The starting design is a 126-residue nanobody modelled against a DNA-binding LytR/AlgR family response regulator from an unclassified Paenibacillus, possibly just one domain of it. Every structure and binding effect described here is a computational prediction, not a measurement.

Target sequence: MGESERIVFPVLRKDGHSFSVDYVALEDIEFFEFIDNRVWAFTPNGKFQMLHTITDYAHLDGFAQTDRPFVVNQSRVVAFDPTWSQVLFKNKSRANVSGNLAKMLRSWLNHLPKV

Starting nanobody: QVQLVESGGGSVQAGGSLRLSCAASGNFLGIFWRGWFRQAPGKEREGVAALNAVDGTTYYADSVKGRFTVSLDNAKNTVYLQMNSLKPEDTALYYCAASKSLDLRDVLSPSEYVYWGQGTQVTVSA

Folding the sequences together gives this model.
């Protein structure tokens, strides 16, 4: 069965010299990252530029801000790397966890497999 | 989602004390700010106290400084507002609120907070 009920975000996709509207499902997003004044959603199928601030995405259910530029989807995290203080996703992407926030997130991070 | 439930409201004579509690439940991971707000009849909701759960820093409205204390019990995931030397002008519906944002521009502004409780009434008689 495909996804029958889900939250999606409209994004612009460049298609040659024009733009088309595409959609990214919330459950497909691994994390949001703020890079060069832009917020990006990272998914297994690529990254998409978002229209809102990292602060706005921090409030999504099941998401947690792990560092100033990172908001992660907890359900998509598969492991924690304590050496580099990063959470890992199935597609081997990584998001930082700052030292201060690792303390606040300890109960969650401790239950993750370690690499 | 995060659920916030206030308790501890009631009626007290001026000069008295009350302690409000706000228990958080649900997916409260990454709640970095807890705040107390109040709204008297006919007035706008105003910030009373806020606590940064990462470093324990507290903030208070000028009208309550020295009388109110906000604290957090991490084991119970419960924030408290100890209210001493209560005045009739403290009469209001008190709300707790929470934010998952790491940085807030104005920690006592209701617009910085996304999760809200239902409120608990505090009435201070002369």
């Amino acid at each position: 069965m495909g996804e029958s009920e889900r939250i999606v975000f409209p994004v612009l996709r460049k298609d040659g010299h024009s733009f088309s509207v595409d959609y990214v499902a919330l459950e497909d997003i691994e994390f949001f990252e703020f890079i060069d004044n832009r917020v990006w959603a990272f998914t297994p199928n690529g990254k998409f530029q978002m229209l809102h601030t990292i602060t706005d995405y921090a409030h999504l259910d099941g998401f947690a801000q792990t560092d100033r530029p990172f908001v992660v989807n907890q359900s998509r995290v598969v492991a924690f790397d304590p050496t580099w203080s990063q959470v890992l996703f199935k597609n081997k992407s990584r998001a930082n966890v700052s030292g201060n926030l690792a303390k606040m997130l300890r109960s969650w991070l401790n239950h993750l497999p370690k690499v | 989602q995060v659920q916030l439930v206030e308790s501890g409201g009631g009626s007290v004579q001026a000069g008295g004390s009350l302690r409000l509690s706000c228990a958080a439940s649900g997916n409260f991971l990454g709640i970095f700010w807890r705040g107390w707000f109040r709204q008297a009849p006919g007035k706008e909701r105003e910030g009373v106290a806020a606590l940064n759960a990462v470093d324990g820093t507290t903030y208070y409205a000028d009208s309550v400084k020295g009388r109110f204390t906000v604290s957090l019990d991490n084991a119970k995931n419960t924030v408290y507002l100890q209210m001493n030397s209560l005045k009739p002008e403290d009469t209001a519906l008190y709300y707790c609120a929470a934010s998952k944002s790491l940085d807030l521009r104005d920690v006592l502004s209701p617009s910085e907070y996304v999760y809200w409780g239902q409120g608990t009434q505090v009435t201070v008689s002369a």

Numbering is sequential along each chain, with no antibody scheme. The binder's CDR3 gathers Ser99, Lys100, Ser101, Val114 and Tyr115 around target His59, while its Leu102 and Asp103 meet target Arg68. Binder Leu29 and Phe32 in CDR1 and Val54 in CDR2 cover a helical patch that includes target Leu101, Met104, Leu105 and Trp108. Each mutant is built on and compared with the best design so far, called the template.

## Mutant 1: S99A and S101V

Combining S99A and S101V ranks worse than the starting design. Both CDR3 serines hydrogen bond to target His59, and neither alanine nor valine has a hydroxyl to take over. The mutant has no reliable pose, and the two effects cannot be separated.

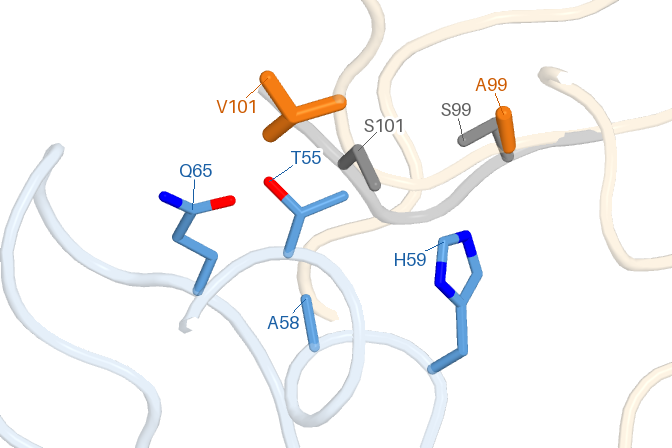
S99A and S101V are overlaid on the template pose near target Thr55, Ala58, His59 and Gln65, with old side chains gray, new ones orange and target residues blue. In every panel, a dashed line is a polar contact in that particular model; the text counts only contacts that most of the models share.

## Mutant 2: L102E

L102E is computed to be unfavorable. In CDR3, Leu102 rests against target Arg68 and Leu101, and its backbone hydrogen bonds to target Gln65. Glutamate could in principle pair with the arginine, but no convincing complex emerges, suggesting that this spot needs nonpolar packing more than another charge.

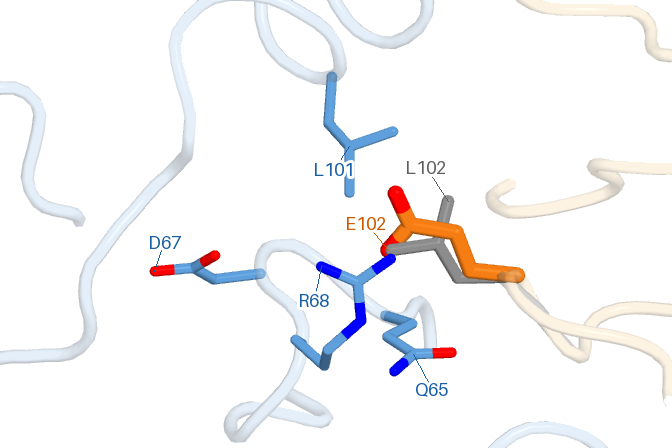
L102E is overlaid on the template pose beside target Gln65, Asp67, Arg68 and Leu101.

## Mutant 3: D103E

With D103E, predicted binding is improved. This CDR3 position keeps its salt bridge to target Arg68. Elsewhere, binder Lys100 gains packing against target Ala58, and binder Gln1 loses its packing against target Asp61. The extra methylene may let the charges pair while the loop settles more comfortably. This mutant becomes the template.

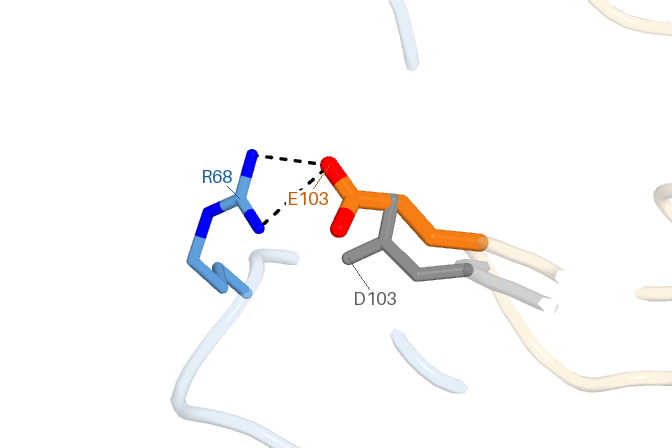
D103E is shown with target Arg68.

## Mutant 4: K100F and Y115S

K100F with Y115S ranks far worse. In the template's CDR3, Lys100 lies along target Ala58 and His59 and hydrogen bonds to the backbone of target Leu60 and Phe63, while Tyr115 packs against target His59 and bonds to its backbone. Phenylalanine cannot donate lysine's side-chain bonds, and serine lacks tyrosine's reach. Either loss could explain why the mutant cannot be placed with confidence.

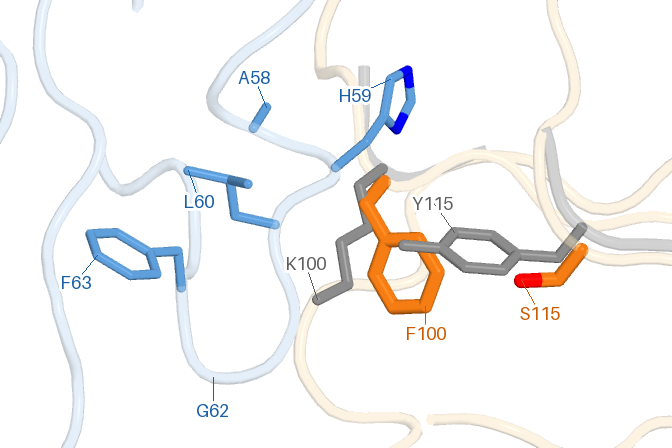
K100F and Y115S are shown with target Ala58, His59, Leu60, Gly62 and Phe63.

## Mutant 5: S101D

S101D reduces predicted binding. In the current template, Ser101 of CDR3 only grazes target Thr55, His59 and Gln65, so there is little contact to lose, yet aspartate leaves the pose uncertain. A larger, charged group is probably hard to accommodate where it must shed water without a good partner.

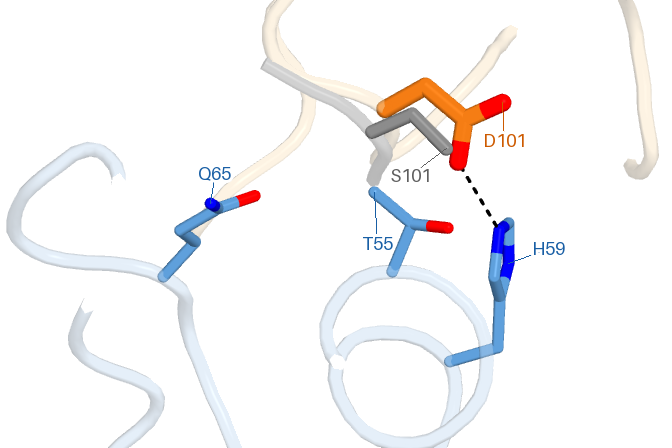
S101D is shown beside target Thr55, His59 and Gln65.

## Mutant 6: F32S

The F32S mutant ranks worse. The CDR1 phenylalanine packs against target Gln65, Leu101 and Met104, whereas serine just brushes Met104. Other contacts go too: binder Gln1 loses its backbone bond to target Asp61, and binder Leu29 and Ala53 stop packing against target Gln74 and Met104, respectively. A small polar residue seems to cover this hydrophobic patch poorly.

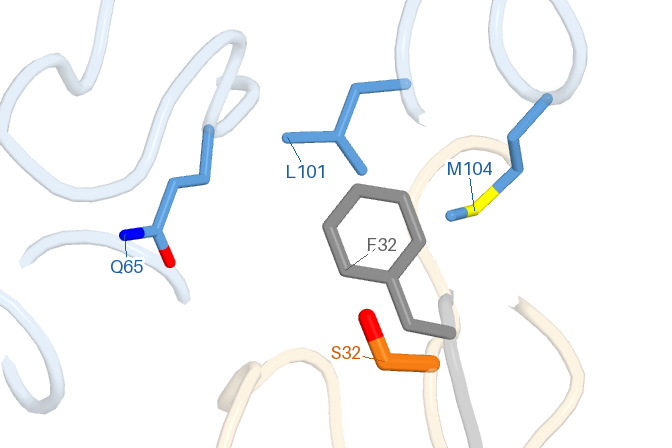
F32S is shown against target Gln65, Leu101 and Met104.

## Mutant 7: V54S and S101Y

Together, V54S and S101Y are computed to be strongly unfavorable. Binder Val54 offers target Leu101 a nonpolar surface that serine would shrink, while tyrosine puts a large ring where binder Ser101 only skims the target. Lost packing and crowding are both plausible, but there is no dependable pose to distinguish them.

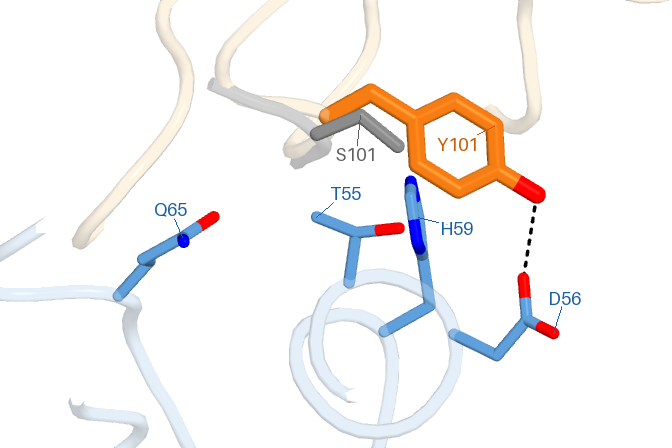
S101Y is shown with target Thr55, Asp56, His59 and Gln65.

## Mutant 8: E103P

Predicted binding is greatly reduced by E103P. Proline cannot replace the salt bridge from binder Glu103 to target Arg68, and it also restricts the CDR3 backbone. The model finds no settled pose, so the penalty may reflect charge, loop shape or both.

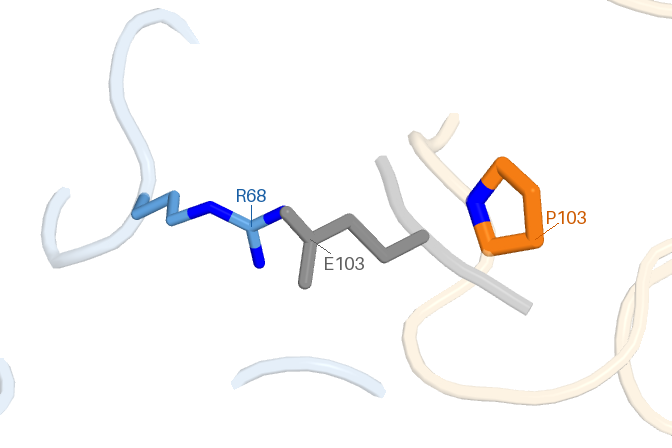
E103P is shown next to target Arg68.

## Mutant 9: S99I and E103V

Pairing S99I with E103V ranks far worse. Branched hydrocarbons replace the CDR3 hydroxyl that bonds to target His59 and the carboxylate that pairs with target Arg68, and no trustworthy pose results. This fits a need for those polar contacts, without showing which matters more.

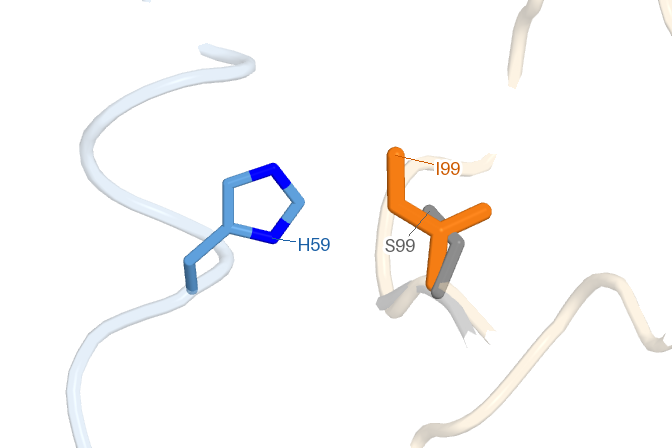
S99I is shown next to target His59.

## Mutant 10: F32K and V54S

F32K plus V54S sharply reduces predicted binding. Binder Phe32 and Val54 both lean on target Leu101, and the phenylalanine also covers target Gln65 and Met104. The mutant's placement is unresolved, but a charge and a hydroxyl are likely poor partners for this largely greasy surface.

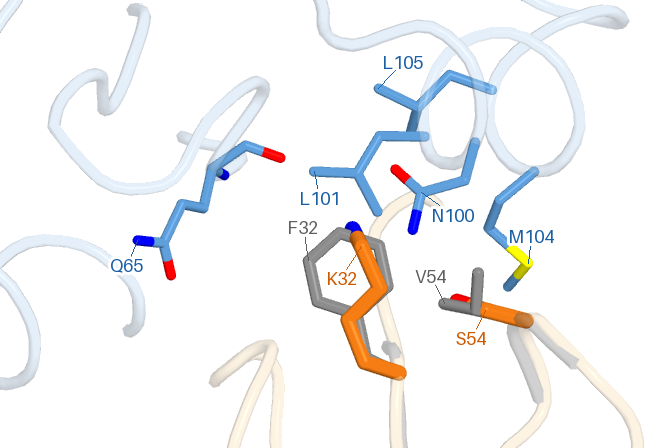
F32K and V54S are overlaid on the template pose near target Gln65, Asn100, Leu101, Met104 and Leu105.

## Mutant 11: K100E and S101P

The combination of K100E and S101P is computed to be unfavorable. Binder Lys100 donates hydrogen bonds to the target backbone at Leu60 and Phe63, where glutamate would bring negative charge toward carbonyl oxygens. Proline next door may also distort CDR3. Without a reliable pose, both explanations remain inferences.

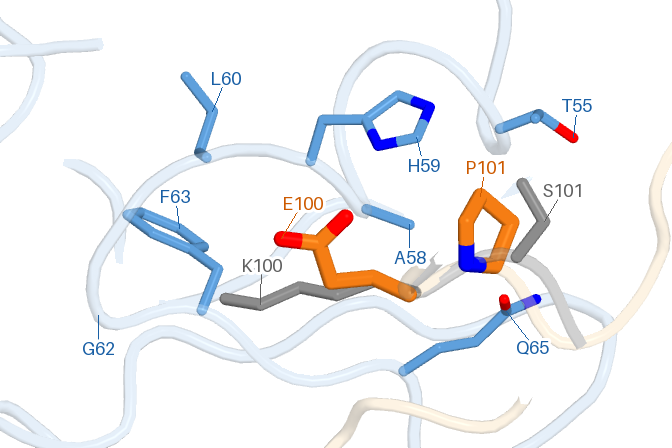
K100E and S101P are shown with target Thr55, Ala58, His59, Leu60, Phe63 and Gln65.

## Mutant 12: V107P and Y115F

V107P with Y115F ranks far better. Binder Phe115 keeps the ring packing against target His59 while giving up tyrosine's hydrogen bond to that residue's backbone, so the bond appears dispensable. Position 107, also in CDR3, makes no persistent target contact as either valine or proline. Proline might favor a useful loop shape, but the contacts do not explain the gain, and neither mutation can be credited alone. Both join Glu103 in the template.

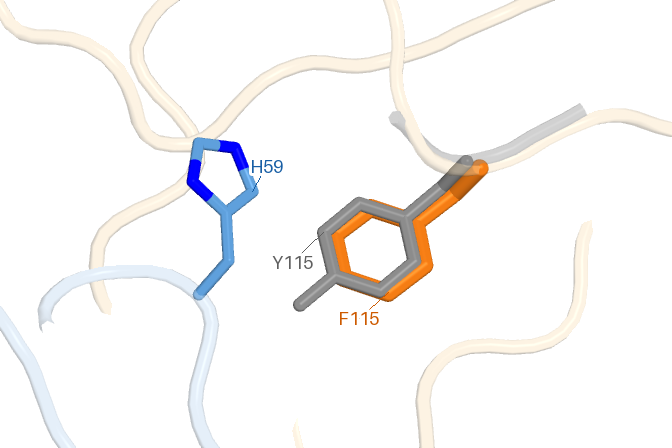
Y115F is shown against target His59.

## Mutant 13: F32L and F115N

With F32L and F115N, predicted binding is reduced. Binder Leu32 still packs against target Leu101 and Met104, as phenylalanine does in this template, although binder Val54 loses its packing against that target leucine. In CDR3, Asn115 makes no lasting contact where the ring rested on target His59. The missing ring is a reasonable suspect, but it is not tested alone.

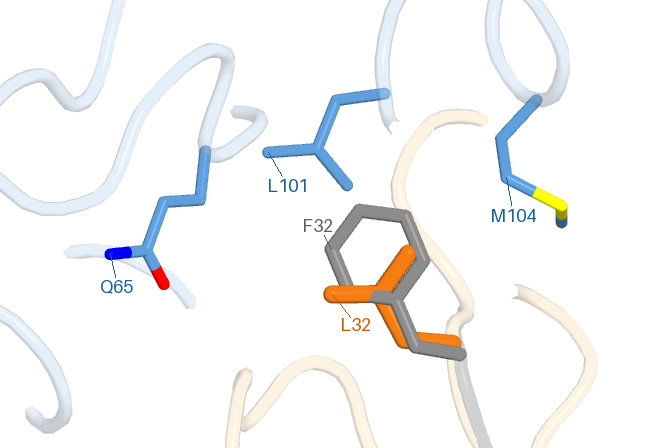
F32L is shown with target Gln65, Leu101 and Met104.

## Mutant 14: S99G and K100R

S99G alongside K100R is computed to be highly unfavorable. Glycine removes the hydroxyl that bonds to target His59 and may loosen CDR3. Arginine keeps the charge of binder Lys100, but its broad, flat tip may fit the backbone of target Leu60 and Phe63 less well. No clear pose emerges, and preserving charge is not enough for this pair.

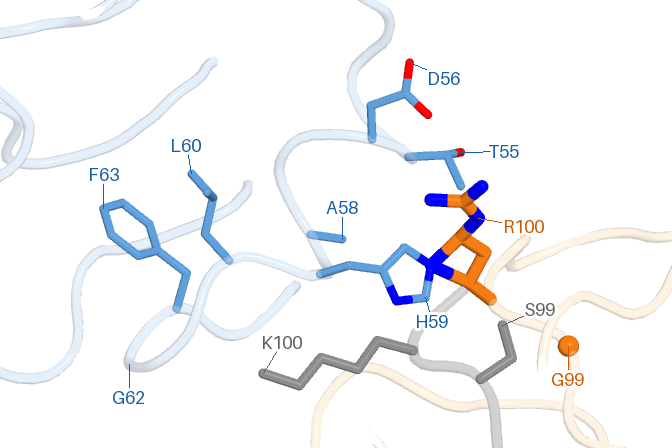
S99G and K100R are shown near target Thr55, Asp56, Ala58, His59, Leu60 and Phe63.

## Mutant 15: F32V and S101A

Together, F32V and S101A are computed to be favorable. Binder Val32 keeps its packing against target Met104, though both it and binder Val54 stop packing against target Leu101. Binder Ala101 only grazes target Thr55 and His59, like the serine before it. Meanwhile, Asn27 in CDR1 gains packing against target Asp61 and Gly62, so a small repositioning may outweigh the losses. The individual contributions are unknown, and both mutations enter the template.

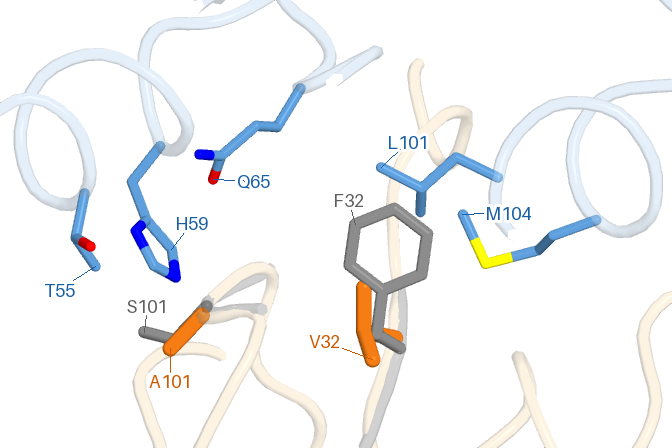
F32V and S101A are shown with target Thr55, His59, Gln65, Leu101 and Met104.

## Mutant 16: N27Y and L29M

The CDR1 pair N27Y and L29M ranks far worse. Binder Asn27 hydrogen bonds to target Asp61 and packs against it and Gly62. Tyrosine keeps the glycine contact but trades the aspartate for packing and a hydrogen bond with target Gln74. Binder Met29 meets the same target residues as leucine: Ala64, Gln74, Leu105 and Trp108. Losing the aspartate or adding methionine's flexibility may be costly, though the contacts do not readily explain so large a drop.

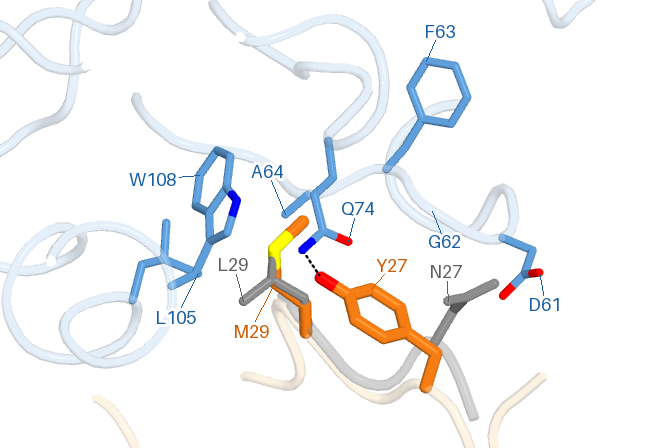
N27Y and L29M are shown with target Asp61, Gly62, Ala64, Gln74, Leu105 and Trp108.

## Mutant 17: L29E and K100Q

Predicted binding is much reduced by L29E with K100Q. Glutamate would put a charge into the mostly nonpolar site that binder Leu29 occupies among target Ala64, Gln74, Leu105 and Trp108. Glutamine removes the charged tip of binder Lys100, which in this template bonds to the backbone of target Ala58 and Phe63. Either could be damaging, and the mutant has no credible pose.

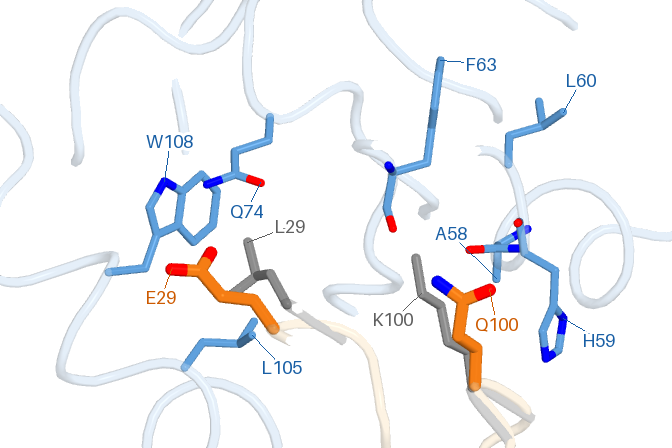
L29E and K100Q are overlaid on the template pose near target Ala58, His59, Phe63, Gln74, Leu105 and Trp108.

## What the target wants from a binder

The best design is mutant 15, which carries F32V, S101A, D103E, V107P and Y115F. It ranks far better than the start, and its interface is predicted with confidence.

Final sequence: QVQLVESGGGSVQAGGSLRLSCAASGNFLGIVWRGWFRQAPGKEREGVAALNAVDGTTYYADSVKGRFTVSLDNAKNTVYLQMNSLKPEDTALYYCAASKALELRDPLSPSEYVFWGQGTQVTVSA

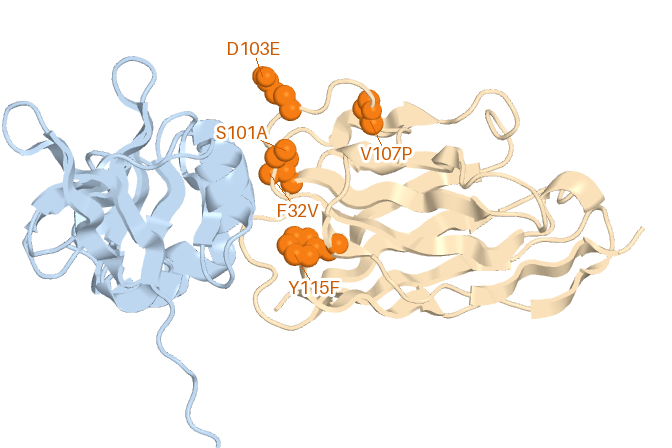
The whole final complex is shown with the target pale blue, the binder pale orange and side chains that differ from the start as orange spheres.

Around target His59, the predictions favor a CDR3 with lysine at 100 to reach the target backbone, and with Val114 and Phe115 packing against the histidine. They also favor a small, neutral residue at binder position 101. At target Arg68, the preferred binder pairing is nonpolar Leu102 with an acid at 103, where glutamate beats aspartate. Binder Ser99 and Pro107 are worth retaining, although both are tested only alongside other mutations.

On the helical patch, the predictions favor hydrophobic binder residues: Leu29 against target Leu105 and Trp108, and Val32 and Val54 against target Met104. Binder position 32 does not appear to need a ring. Binder Gln1 and Asn27 add hydrogen bonds to target Asp61.

The clearest binder changes to avoid, from single mutations, are serine at 32, an acid at 101 or 102, and proline at 103. With less certainty about the cause, the paired mutations also argue against replacing binder Asn27 or Lys100, removing the ring at 115, adding bulk at 101, or making 29 or 54 polar.